The target is a single-stranded DNA-binding protein from Chloroflexota.

Target sequence: MEGFHGTVNRVELIGRLGQEPEARQVGTGQVVRLRIATHYPQRTEGDQAAYGTEWFSVEAWDRLGEQCTEFLHAGSRVRVVGRLTTQSWEDGETGERRQRTVIRATDVLFLDQAGSERVPSGVEANG

Starting nanobody, numbered sequentially along the chain: EVQLVESGGGVVQPGGSLRLSCVASRITYIILLAAWYRQTPGNQRDWLATIDVDGGADYADSVKGRFTVSRDNAKNTVYLQMNSLRPEDTALYYCRDLVGGYWGQGTLVTVSS

A model of the two together, with the target as the first chain:
């Protein structure tokens, strides 16, 4: 994989949406925000597994964003490829400068199947 | 197998409050992402709120500021506090484990004068 002008900024993750996609118009384009949860193991004590949650804000623009709003819902499983970007703003209440890291998506693969809850099988998968 | 059980639904007047509970049937089961949904007849289930295992929460715009999701991990219970209820909040309310894919059976909330 070659970097742009000798640099690389690439993120890939698989996770689940924690909320419905949120779409906004920005000029003539559309941006869709996805909130994606991933889980990681924590140190365990005894027999119980412990987990943490890491959240990522993902922005999908234009046609990619439109596809996300059409097909994704809270709980949907996705693979996202994109790049890290930093957004800055001034806090409206305190006046302080705030920053957050956002992933600008270049690809979103929809990993759920329609009807993802199990259906008792009276119908075999063709194979 | 895990079952989720909602409770706390009922009839209230507009402007009233209710607190819904969702309990997993197995005390050792960890709900990594819990969500609340609601459904009116003839419509799809609408997502309302999600809470992670650490207590971080997100809300649908339609309920933000009026509903609060919380959890008590010692009781293996997730809550939905509903305030300033309106007639359009009348629905069957469901708890869902987003990671495990389990749904509860639902608890009915009716808001009427």
């Amino acid at each position: 994989m070659e970097g742009f002008h000798g640099t690389v900024n690439r993120v890939e993750l698989i996770g689940r949406l924690g909320q419905e996609p949120e779409a906004r118009q920005v000029g003539t384009g559309q941006v869709v925000r996805l909130r994606i949860a991933t889980h990681y193991p924590q140190r365990t004590e005894g027999d119980q597994a412990a987990y943490g949650t890491e959240w990522f804000s993902v922005e999908a623009w234009d046609r990619l964003g439109e596809q996300c709003t059409e097909f994704l819902h809270a709980g949907s499983r996705v693979r996202v490829v994109g790049r890290l970007t930093t957004q800055s703003w001034e806090d409206g209440e305190t006046g302080e400068r705030r920053q957050r890291t956002v992933i600008r998506a270049t690809d979103v693969l929809f990993l759920d199947q329609a009807g993802s809850e199990r259906v008792p099988s009276g119908v075999e998968a063709n194979g | 197998e895990v079952q989720l059980v909602e409770s706390g639904g009922g009839v209230v007047q507009p402007g009233g409050s209710l607190r819904l509970s969702c309990v997993a049937s197995r005390i050792t089961y960890i709900i990594l992402l819990a969500a609340w949904y609601r459904q009116t007849p003839g419509n799809q289930r609408d997502w309302l709120a999600t809470i992670d295992v650490d207590g971080g929460a997100d809300y649908a715009d339609s309920v933000k500021g009026r509903f609060t999701v919380s959890r008590d991990n010692a009781k293996n219970t997730v809550y939905l506090q509903m305030n300033s209820l309106r007639p359009e909040d009348t629905a069957l309310y469901y708890c869902r484990d987003l990671v495990g894919g389990y749904w509860g059976q639902g608890t009915l909330v009716t808001v009427s004068s």

All structures and outcomes here are computed predictions, and none has been confirmed by experiment.

## Step 1: Positions 32 and 53

What does Leu32→Met + Val53→Ile do to the nanobody?

Prediction: It ranks far worse, with no reliable binding pose. In the starting design, Leu32 in CDR1 packs against target His39 and Tyr51, while Val53 in CDR2 grazes Tyr51 and Thr53. Both swaps stay hydrophobic, so shape may be the problem, but neither can be blamed alone.

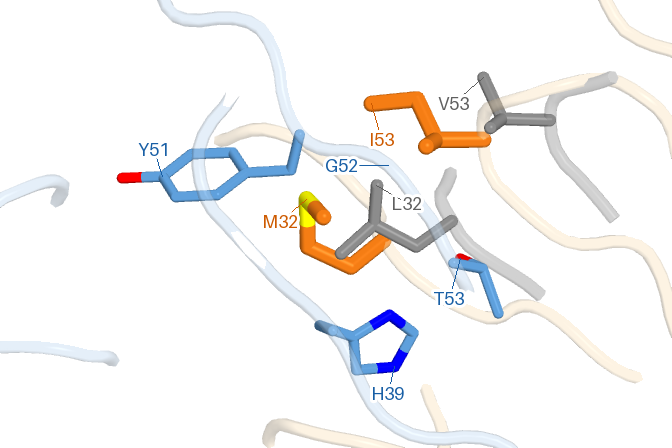
Leu32→Met + Val53→Ile near target His39, Tyr51 and Thr53, with old side chains gray, new ones orange and target residues blue. Here and below, any dashes link polar atoms that lie close in one sampled model; the discussion ignores those that don't recur across predictions.

## Step 2: Positions 32 and 58

How does the starting design take Leu32→Tyr + Asp58→Glu?

Prediction: The pair is predicted to be highly damaging, and the model cannot place the binder with confidence. Tyrosine may be too bulky beside target His39 and Tyr51. Glutamate keeps the charge that CDR2's Asp58 uses in a salt bridge with target Arg35, but holds it farther out.

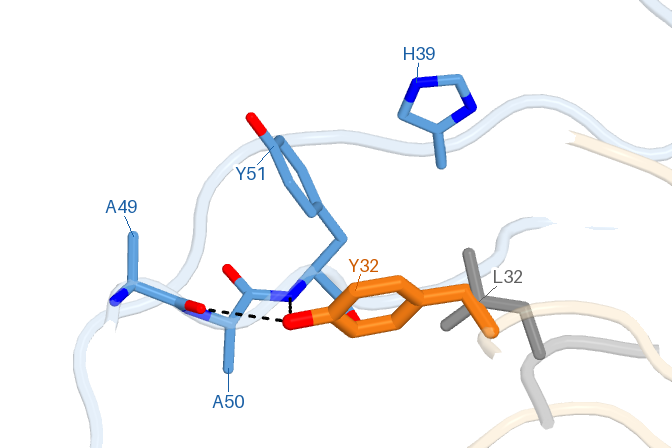
Leu32→Tyr beside target His39 and Tyr51.

## Step 3: Positions 50, 58 and 98

What about Thr50→Asn + Asp58→Phe + Leu98→Ile?

Prediction: This comes out far behind the start, without a dependable pose. Three contacts are disturbed at once: CDR2's Thr50 hydrogen-bonds to the backbone of target Gly18, Asp58 pairs with Arg35, and CDR3's Leu98 rests on Gly75. Their effects cannot be separated.

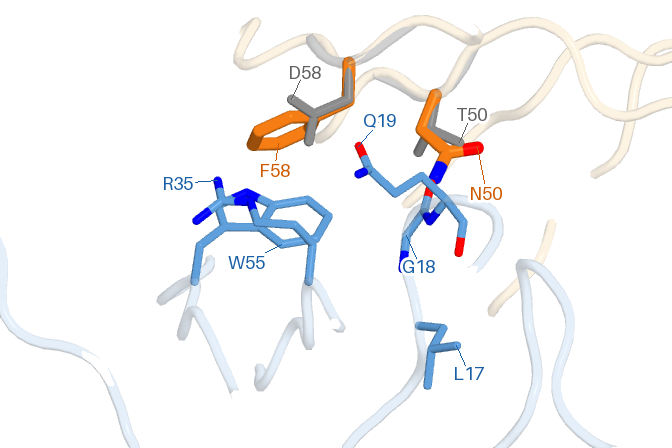
Asp58→Phe and Thr50→Asn, laid onto the earlier pose, near target Gly18, Arg35 and Trp55.

## Step 4: Position 58

What happens with Asp58→Ile alone?

Prediction: The swap is predicted to improve binding and gives the best design so far. The salt bridge goes, the pose shifts, and Ile58 packs against target Gln19, Arg35 and Trp55. Arginine and glutamine have nonpolar stems, and covering these along with the tryptophan ring is plausibly worth more than the charge pair.

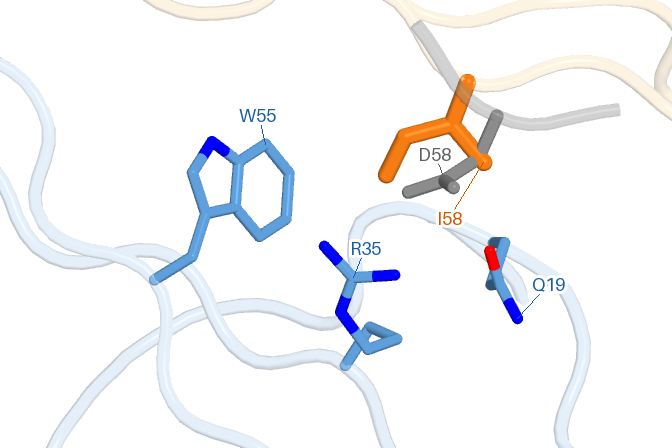
Asp58→Ile among target Gln19, Arg35 and Trp55.

## Step 5: Positions 50 and 102

With Ile58 in place, how does Thr50→Asp + Tyr102→Leu fare?

Prediction: It ranks much worse, and the docking becomes uncertain. Tyr102 in CDR3 has no steady target contact, so suspicion falls on Thr50. Aspartate would press a charge against target Gly18 and cannot donate a hydrogen bond as threonine's hydroxyl can.

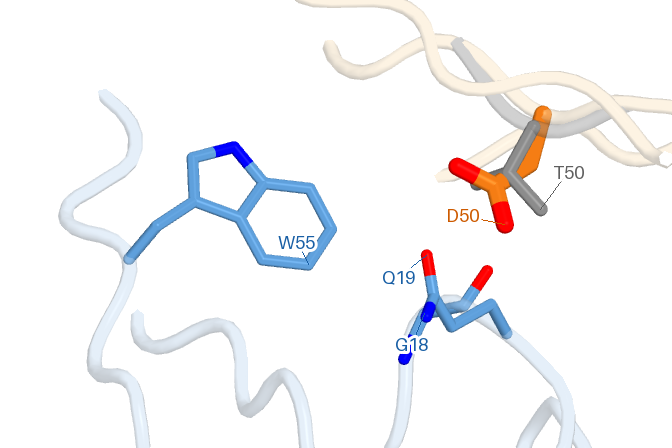
Thr50→Asp, laid onto the earlier pose, near target Gly18, Gln19 and Trp55.

## Step 6: Positions 29 and 50

What does Tyr29→Arg + Thr50→Ile change?

Prediction: It is predicted to destabilize the complex severely, leaving no trustworthy pose. CDR1's Tyr29 has no consistent partner on the target. Isoleucine branches like threonine but is larger and lacks the hydroxyl that reaches target Gly18. Thr50's size and hydrogen bond may both matter, although it is never swapped alone.

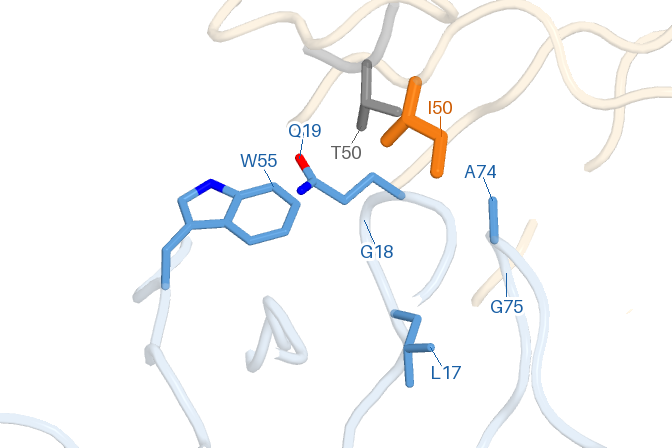
Thr50→Ile near target Gly18, Trp55 and Ala74.

## Step 7: Positions 58 and 100

Where does Ile58→Tyr + Gly100→Leu land?

Prediction: Far behind the best design so far. Tyr58 packs on target Arg35 and Trp55 and hydrogen-bonds to Arg35, but gives up Gln19. Position 100 in CDR3 finds no steady partner before or after. In the shifted pose, binder Tyr37 and Leu98 gain hydrogen bonds to target Ala74 and Arg16, so the contacts do not explain so large a drop.

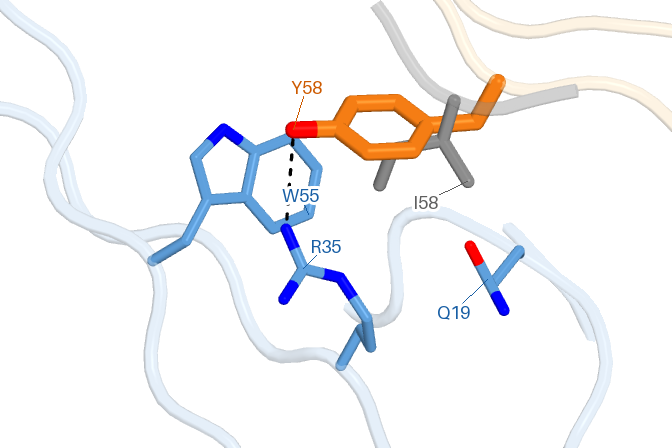
Ile58→Tyr beside target Gln19, Arg35 and Trp55.

## Step 8: Positions 100 and 101

How does CDR3 respond to Gly100→Gln + Gly101→Met?

Prediction: The design ranks worse. Neither glycine holds the target steadily, nor does Gln100, while Met101 packs on target Arg16. The pose moves and gains the same two hydrogen bonds as in step 7. The cost may lie in the loop itself, since glycine allows backbone shapes that other residues resist.

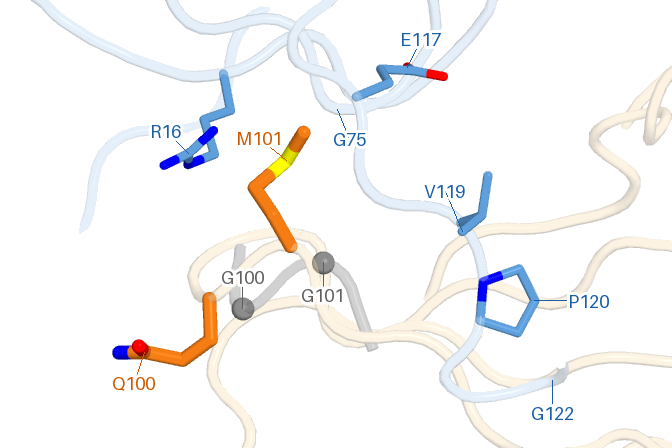
Gly100→Gln + Gly101→Met near target Arg16, Val119 and Pro120.

## Step 9: Position 99

What is the effect of Val99→Tyr in CDR3?

Prediction: It is predicted to impair binding. Val99 packs on target Arg16 and hydrogen-bonds to it through its own backbone. Tyrosine keeps the packing and adds both packing and a hydrogen bond with target His39, but loses the backbone bond. That anchor may be worth more than the ring's extra reach.

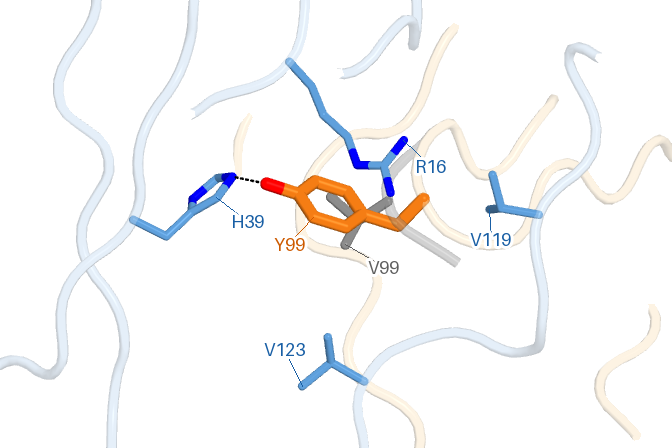
Val99→Tyr near target Arg16 and His39.

## Step 10: Positions 31, 58 and 101

What comes of Ile31→Val + Ile58→Leu + Gly101→Asp?

Prediction: The trio ranks better and becomes the best design so far. Leu58 retains target Gln19, Arg35 and Trp55 and also reaches Gly18. Position 31 in CDR1 still has no steady contact, and Asp101 only brushes target Arg118. The pose shifts, and binder Thr28 and Ile30 form hydrogen bonds with Val123, Glu124 and Ala125 in the target's C-terminal tail. This step alone cannot divide the credit.

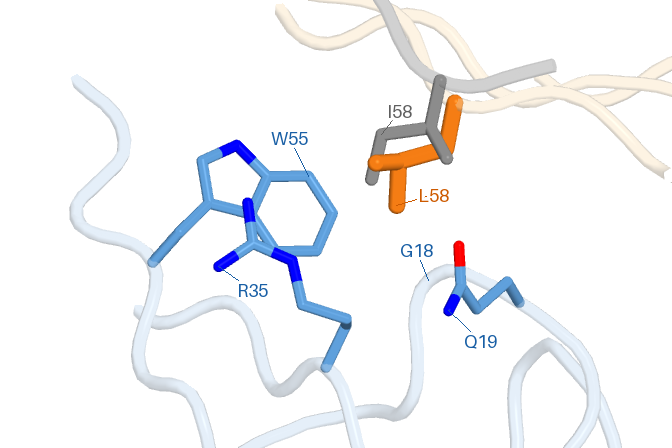
Ile58→Leu among target Gly18, Gln19, Arg35 and Trp55.

## Step 11: Positions 28 and 100

On this new background, what does Thr28→Gly + Gly100→Asn do?

Prediction: It is predicted to be tolerated, ranking about the same, and is not carried forward. CDR1's Thr28 loses its bonds to target Glu124 and Ala125, and its replacement just skims Gln48. Asn100 drops glycine's faint touch on the tail. As the pose moves, binder Arg26, Tyr29 and Ile30 lose tail contacts too, which suggests these contribute little.

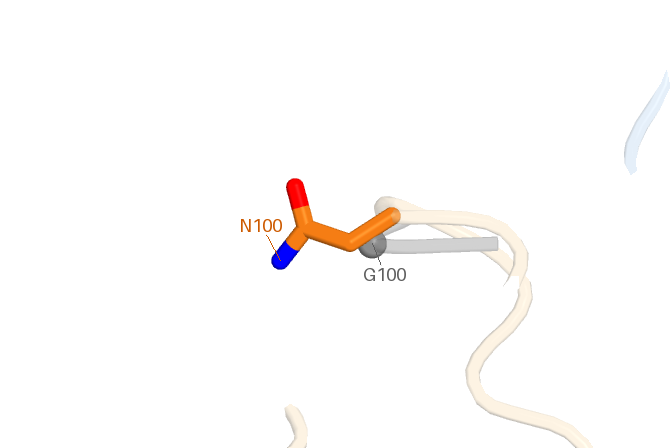
Gly100→Asn, with the old binder laid onto the new pose and no target residue close enough to draw.

## Step 12: Positions 30, 33 and 54

How does Ile30→Tyr + Leu33→Arg + Asp54→Ser compare?

Prediction: It comes out far behind, with no convincing pose. Ile30 packs on target Tyr51 and the tail, CDR1's Leu33 on Ala37, His39 and Trp55, and CDR2's Asp54 hydrogen-bonds to the backbone of target Thr53. Putting a charged arginine into Leu33's largely nonpolar site is a likely cause, though it is not isolated.

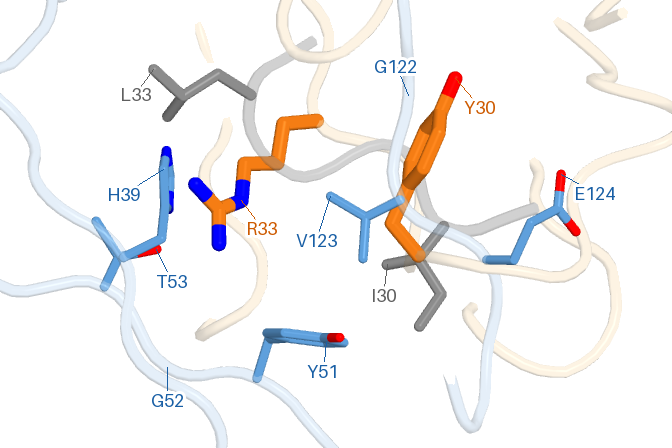
Leu33→Arg and Ile30→Tyr, laid onto the earlier pose, near target His39, Tyr51 and Thr53.

## Step 13: Position 58

What if Leu58→Ile is made by itself?

Prediction: It ranks worse. Isoleucine keeps target Gln19 and Trp55 but loses Gly18 and Arg35. The two residues are isomers, so leucine's branch, one carbon farther from the backbone, seems to fit this surface better. That supports a role for Leu58 in the gain at step 10.

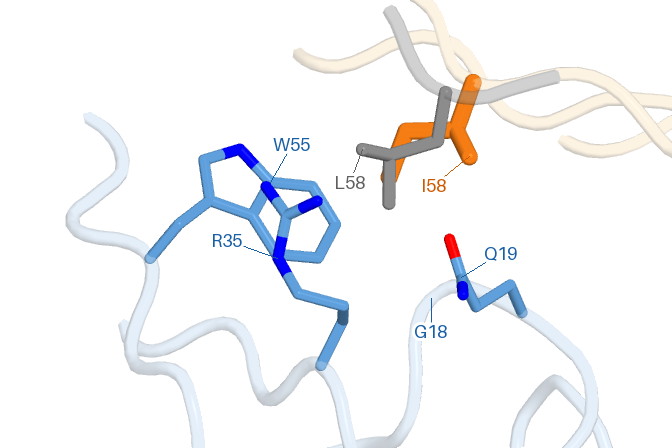
Leu58→Ile beside target Gly18, Gln19, Arg35 and Trp55.

## Step 14: Positions 32, 53 and 101

What follows from Leu32→Pro + Val53→Pro + Asp101→Glu?

Prediction: The set is predicted to destabilize the complex. Pro32 keeps target Tyr51 but loses His39 and Val123, and Pro53 trades packing on Tyr51 and Gly52 for glancing contact with Tyr51 and Thr53. Glu101 forms a salt bridge with target Arg16 but sits near the like-charged Asp112. The pose shifts and tail bonds break. Thinner packing by the prolines is one plausible cause.

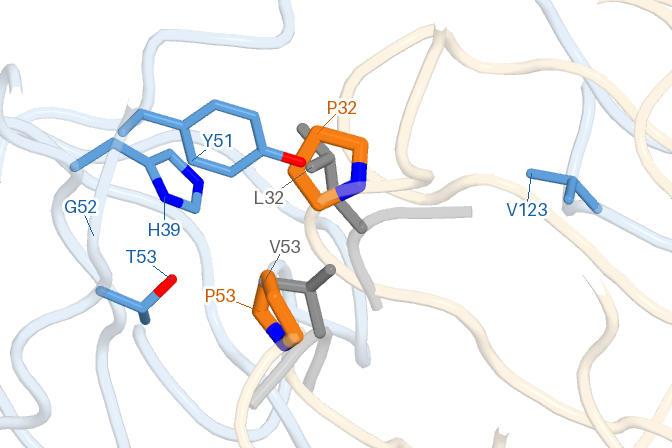
Leu32→Pro and Val53→Pro near target His39, Tyr51 and Gly52.

## Step 15: Position 32

How much does Leu32→Ile matter?

Prediction: The design comes out behind. Ile32 still packs on target His39 and Tyr51 but loses Val123, and binder Arg26 and Thr28 release the tail. Since similar tail losses cost nothing evident in step 11, the contacts are an incomplete explanation. Leucine's shape may simply suit this site better.

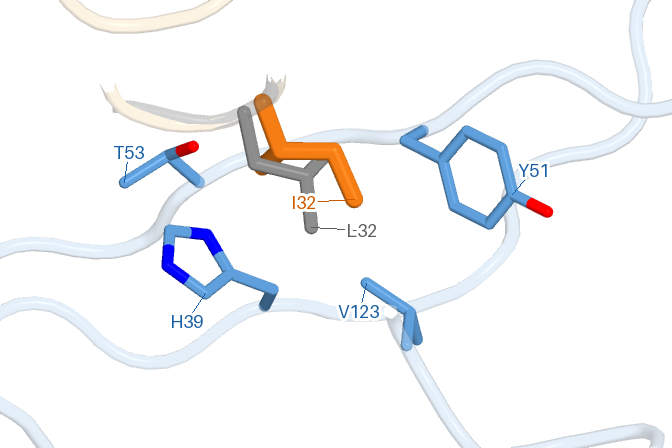
Leu32→Ile near target His39, Tyr51 and Val123.

## Step 16: Positions 29, 101 and 102

What is the result of Tyr29→Asp + Asp101→Ser + Tyr102→His?

Prediction: The ranking is essentially unchanged, and the best design so far stays. Tyr29's packing on target Gly122 and Glu124 disappears, as do the light tail contacts of Asp101 and Tyr102. Binder Arg26 and Thr28 lose their tail bonds as well. Again, that grip looks dispensable.

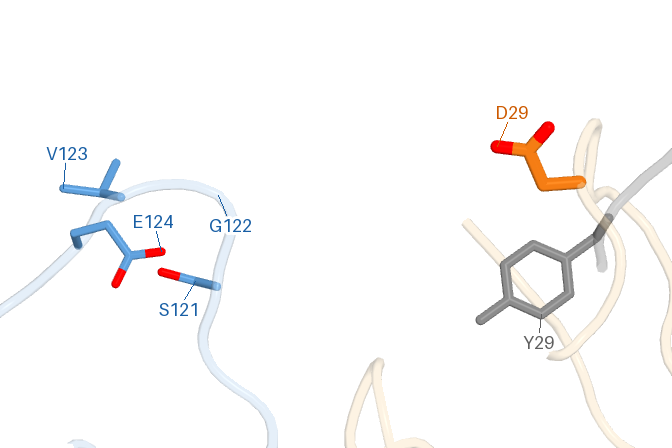
Tyr29→Asp near target Gly122 and Glu124.

## Step 17: Positions 58 and 102

How does the design handle Leu58→Asp + Tyr102→Ala?

Prediction: The pair is predicted to impair binding sharply, and no clear pose emerges. Tyr102 only skims target Pro120 and Ser121, whereas Leu58 packs across Gly18, Gln19, Arg35 and Trp55. Losing that nonpolar cover is the likelier cause. The starting design does dock with Asp58, however, so the other substitutions probably matter too.

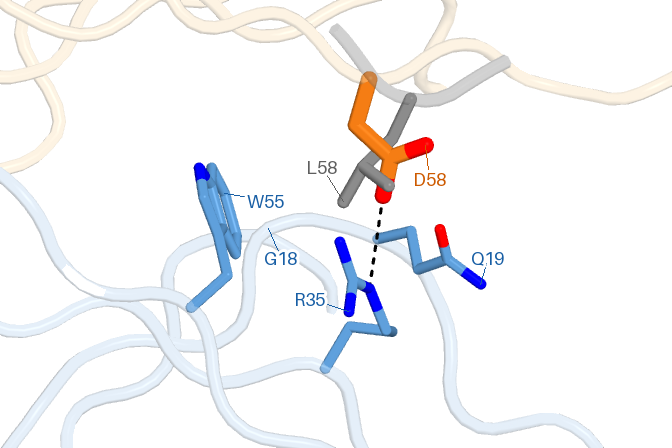
Leu58→Asp among target Gly18, Gln19, Arg35 and Trp55.

## Step 18: Positions 54 and 98

What does Asp54→Gly + Leu98→Met bring?

Prediction: It is predicted to be advantageous, and both swaps are kept. Gly54 gives up the hydrogen bond to target Thr53. Met98 keeps leucine's contact with target Gly75, extends to Ala74 and adds a backbone hydrogen bond to Arg16. The gain comes even though binder Trp47 loses target Glu20 and binder Arg96 now lies near the like-charged Arg16. Methionine's flexible chain may settle better on this patch, but Gly54 could also contribute.

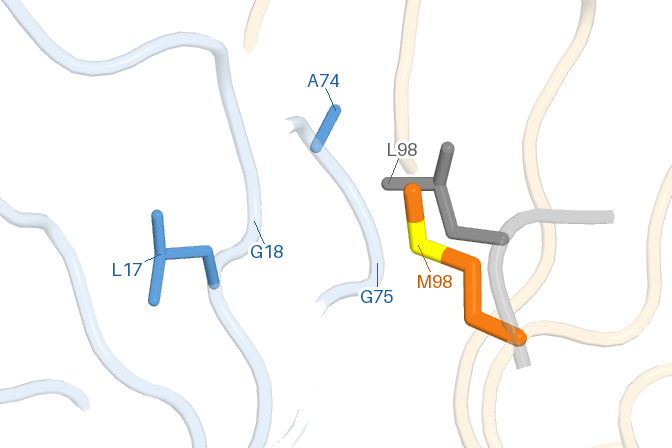
Leu98→Met near target Gly18, Ala74 and Gly75.

## What this target wants from a binder

The best design overall comes from step 18. It carries Ile31→Val + Asp54→Gly + Asp58→Leu + Leu98→Met + Gly101→Asp and ranks far better than the start, with a confidently predicted interface.

Final sequence: EVQLVESGGGVVQPGGSLRLSCVASRITYIVLLAAWYRQTPGNQRDWLATIDVGGGALYADSVKGRFTVSRDNAKNTVYLQMNSLRPEDTALYYCRDMVGDYWGQGTLVTVSS

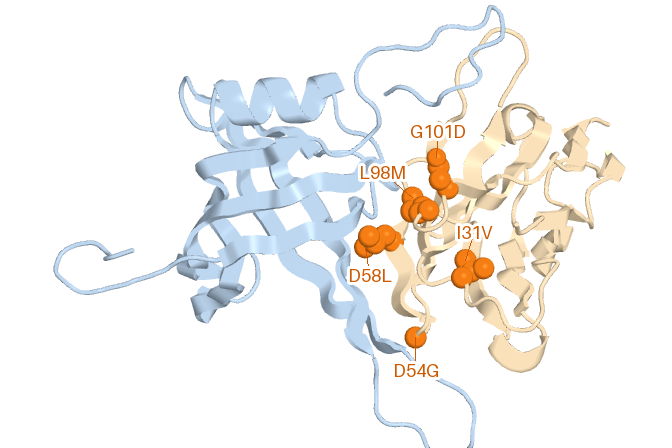
The final complex, with the target pale blue, the binder pale orange and side chains that differ from the start as orange spheres.

The predictions favor medium-sized aliphatic side chains against the target's strands and adjoining loops. The clearest case is binder position 58, over target Gly18, Gln19 and Trp55, where single swaps put isoleucine ahead of aspartate and leucine ahead of isoleucine. Leucine is also preferred at 32, against target His39 and Tyr51, and valine at 99, beside Arg16 and His39. Binder Ile30, Leu33, Val53, Met98 and framework Trp47 extend the packing, though none is tested alone.

Hydrogen bonds appear to position this surface. Binder Thr50 bonds to the backbone of target Gly18, framework Tyr37 and CDR3's Arg96 to that of Ala74, and Asp52 to Trp55. The backbones of binder Met98 and Val99 hold target Arg16.

The predictions argue against tyrosine at 99 and, less directly because swaps came together, against replacing Thr50, placing rings at 32 or 58, or adding charge at 33 or 58. Contacts with the target's tail seem to offer little, so the predictions favor refining side-chain shape at the core of the interface.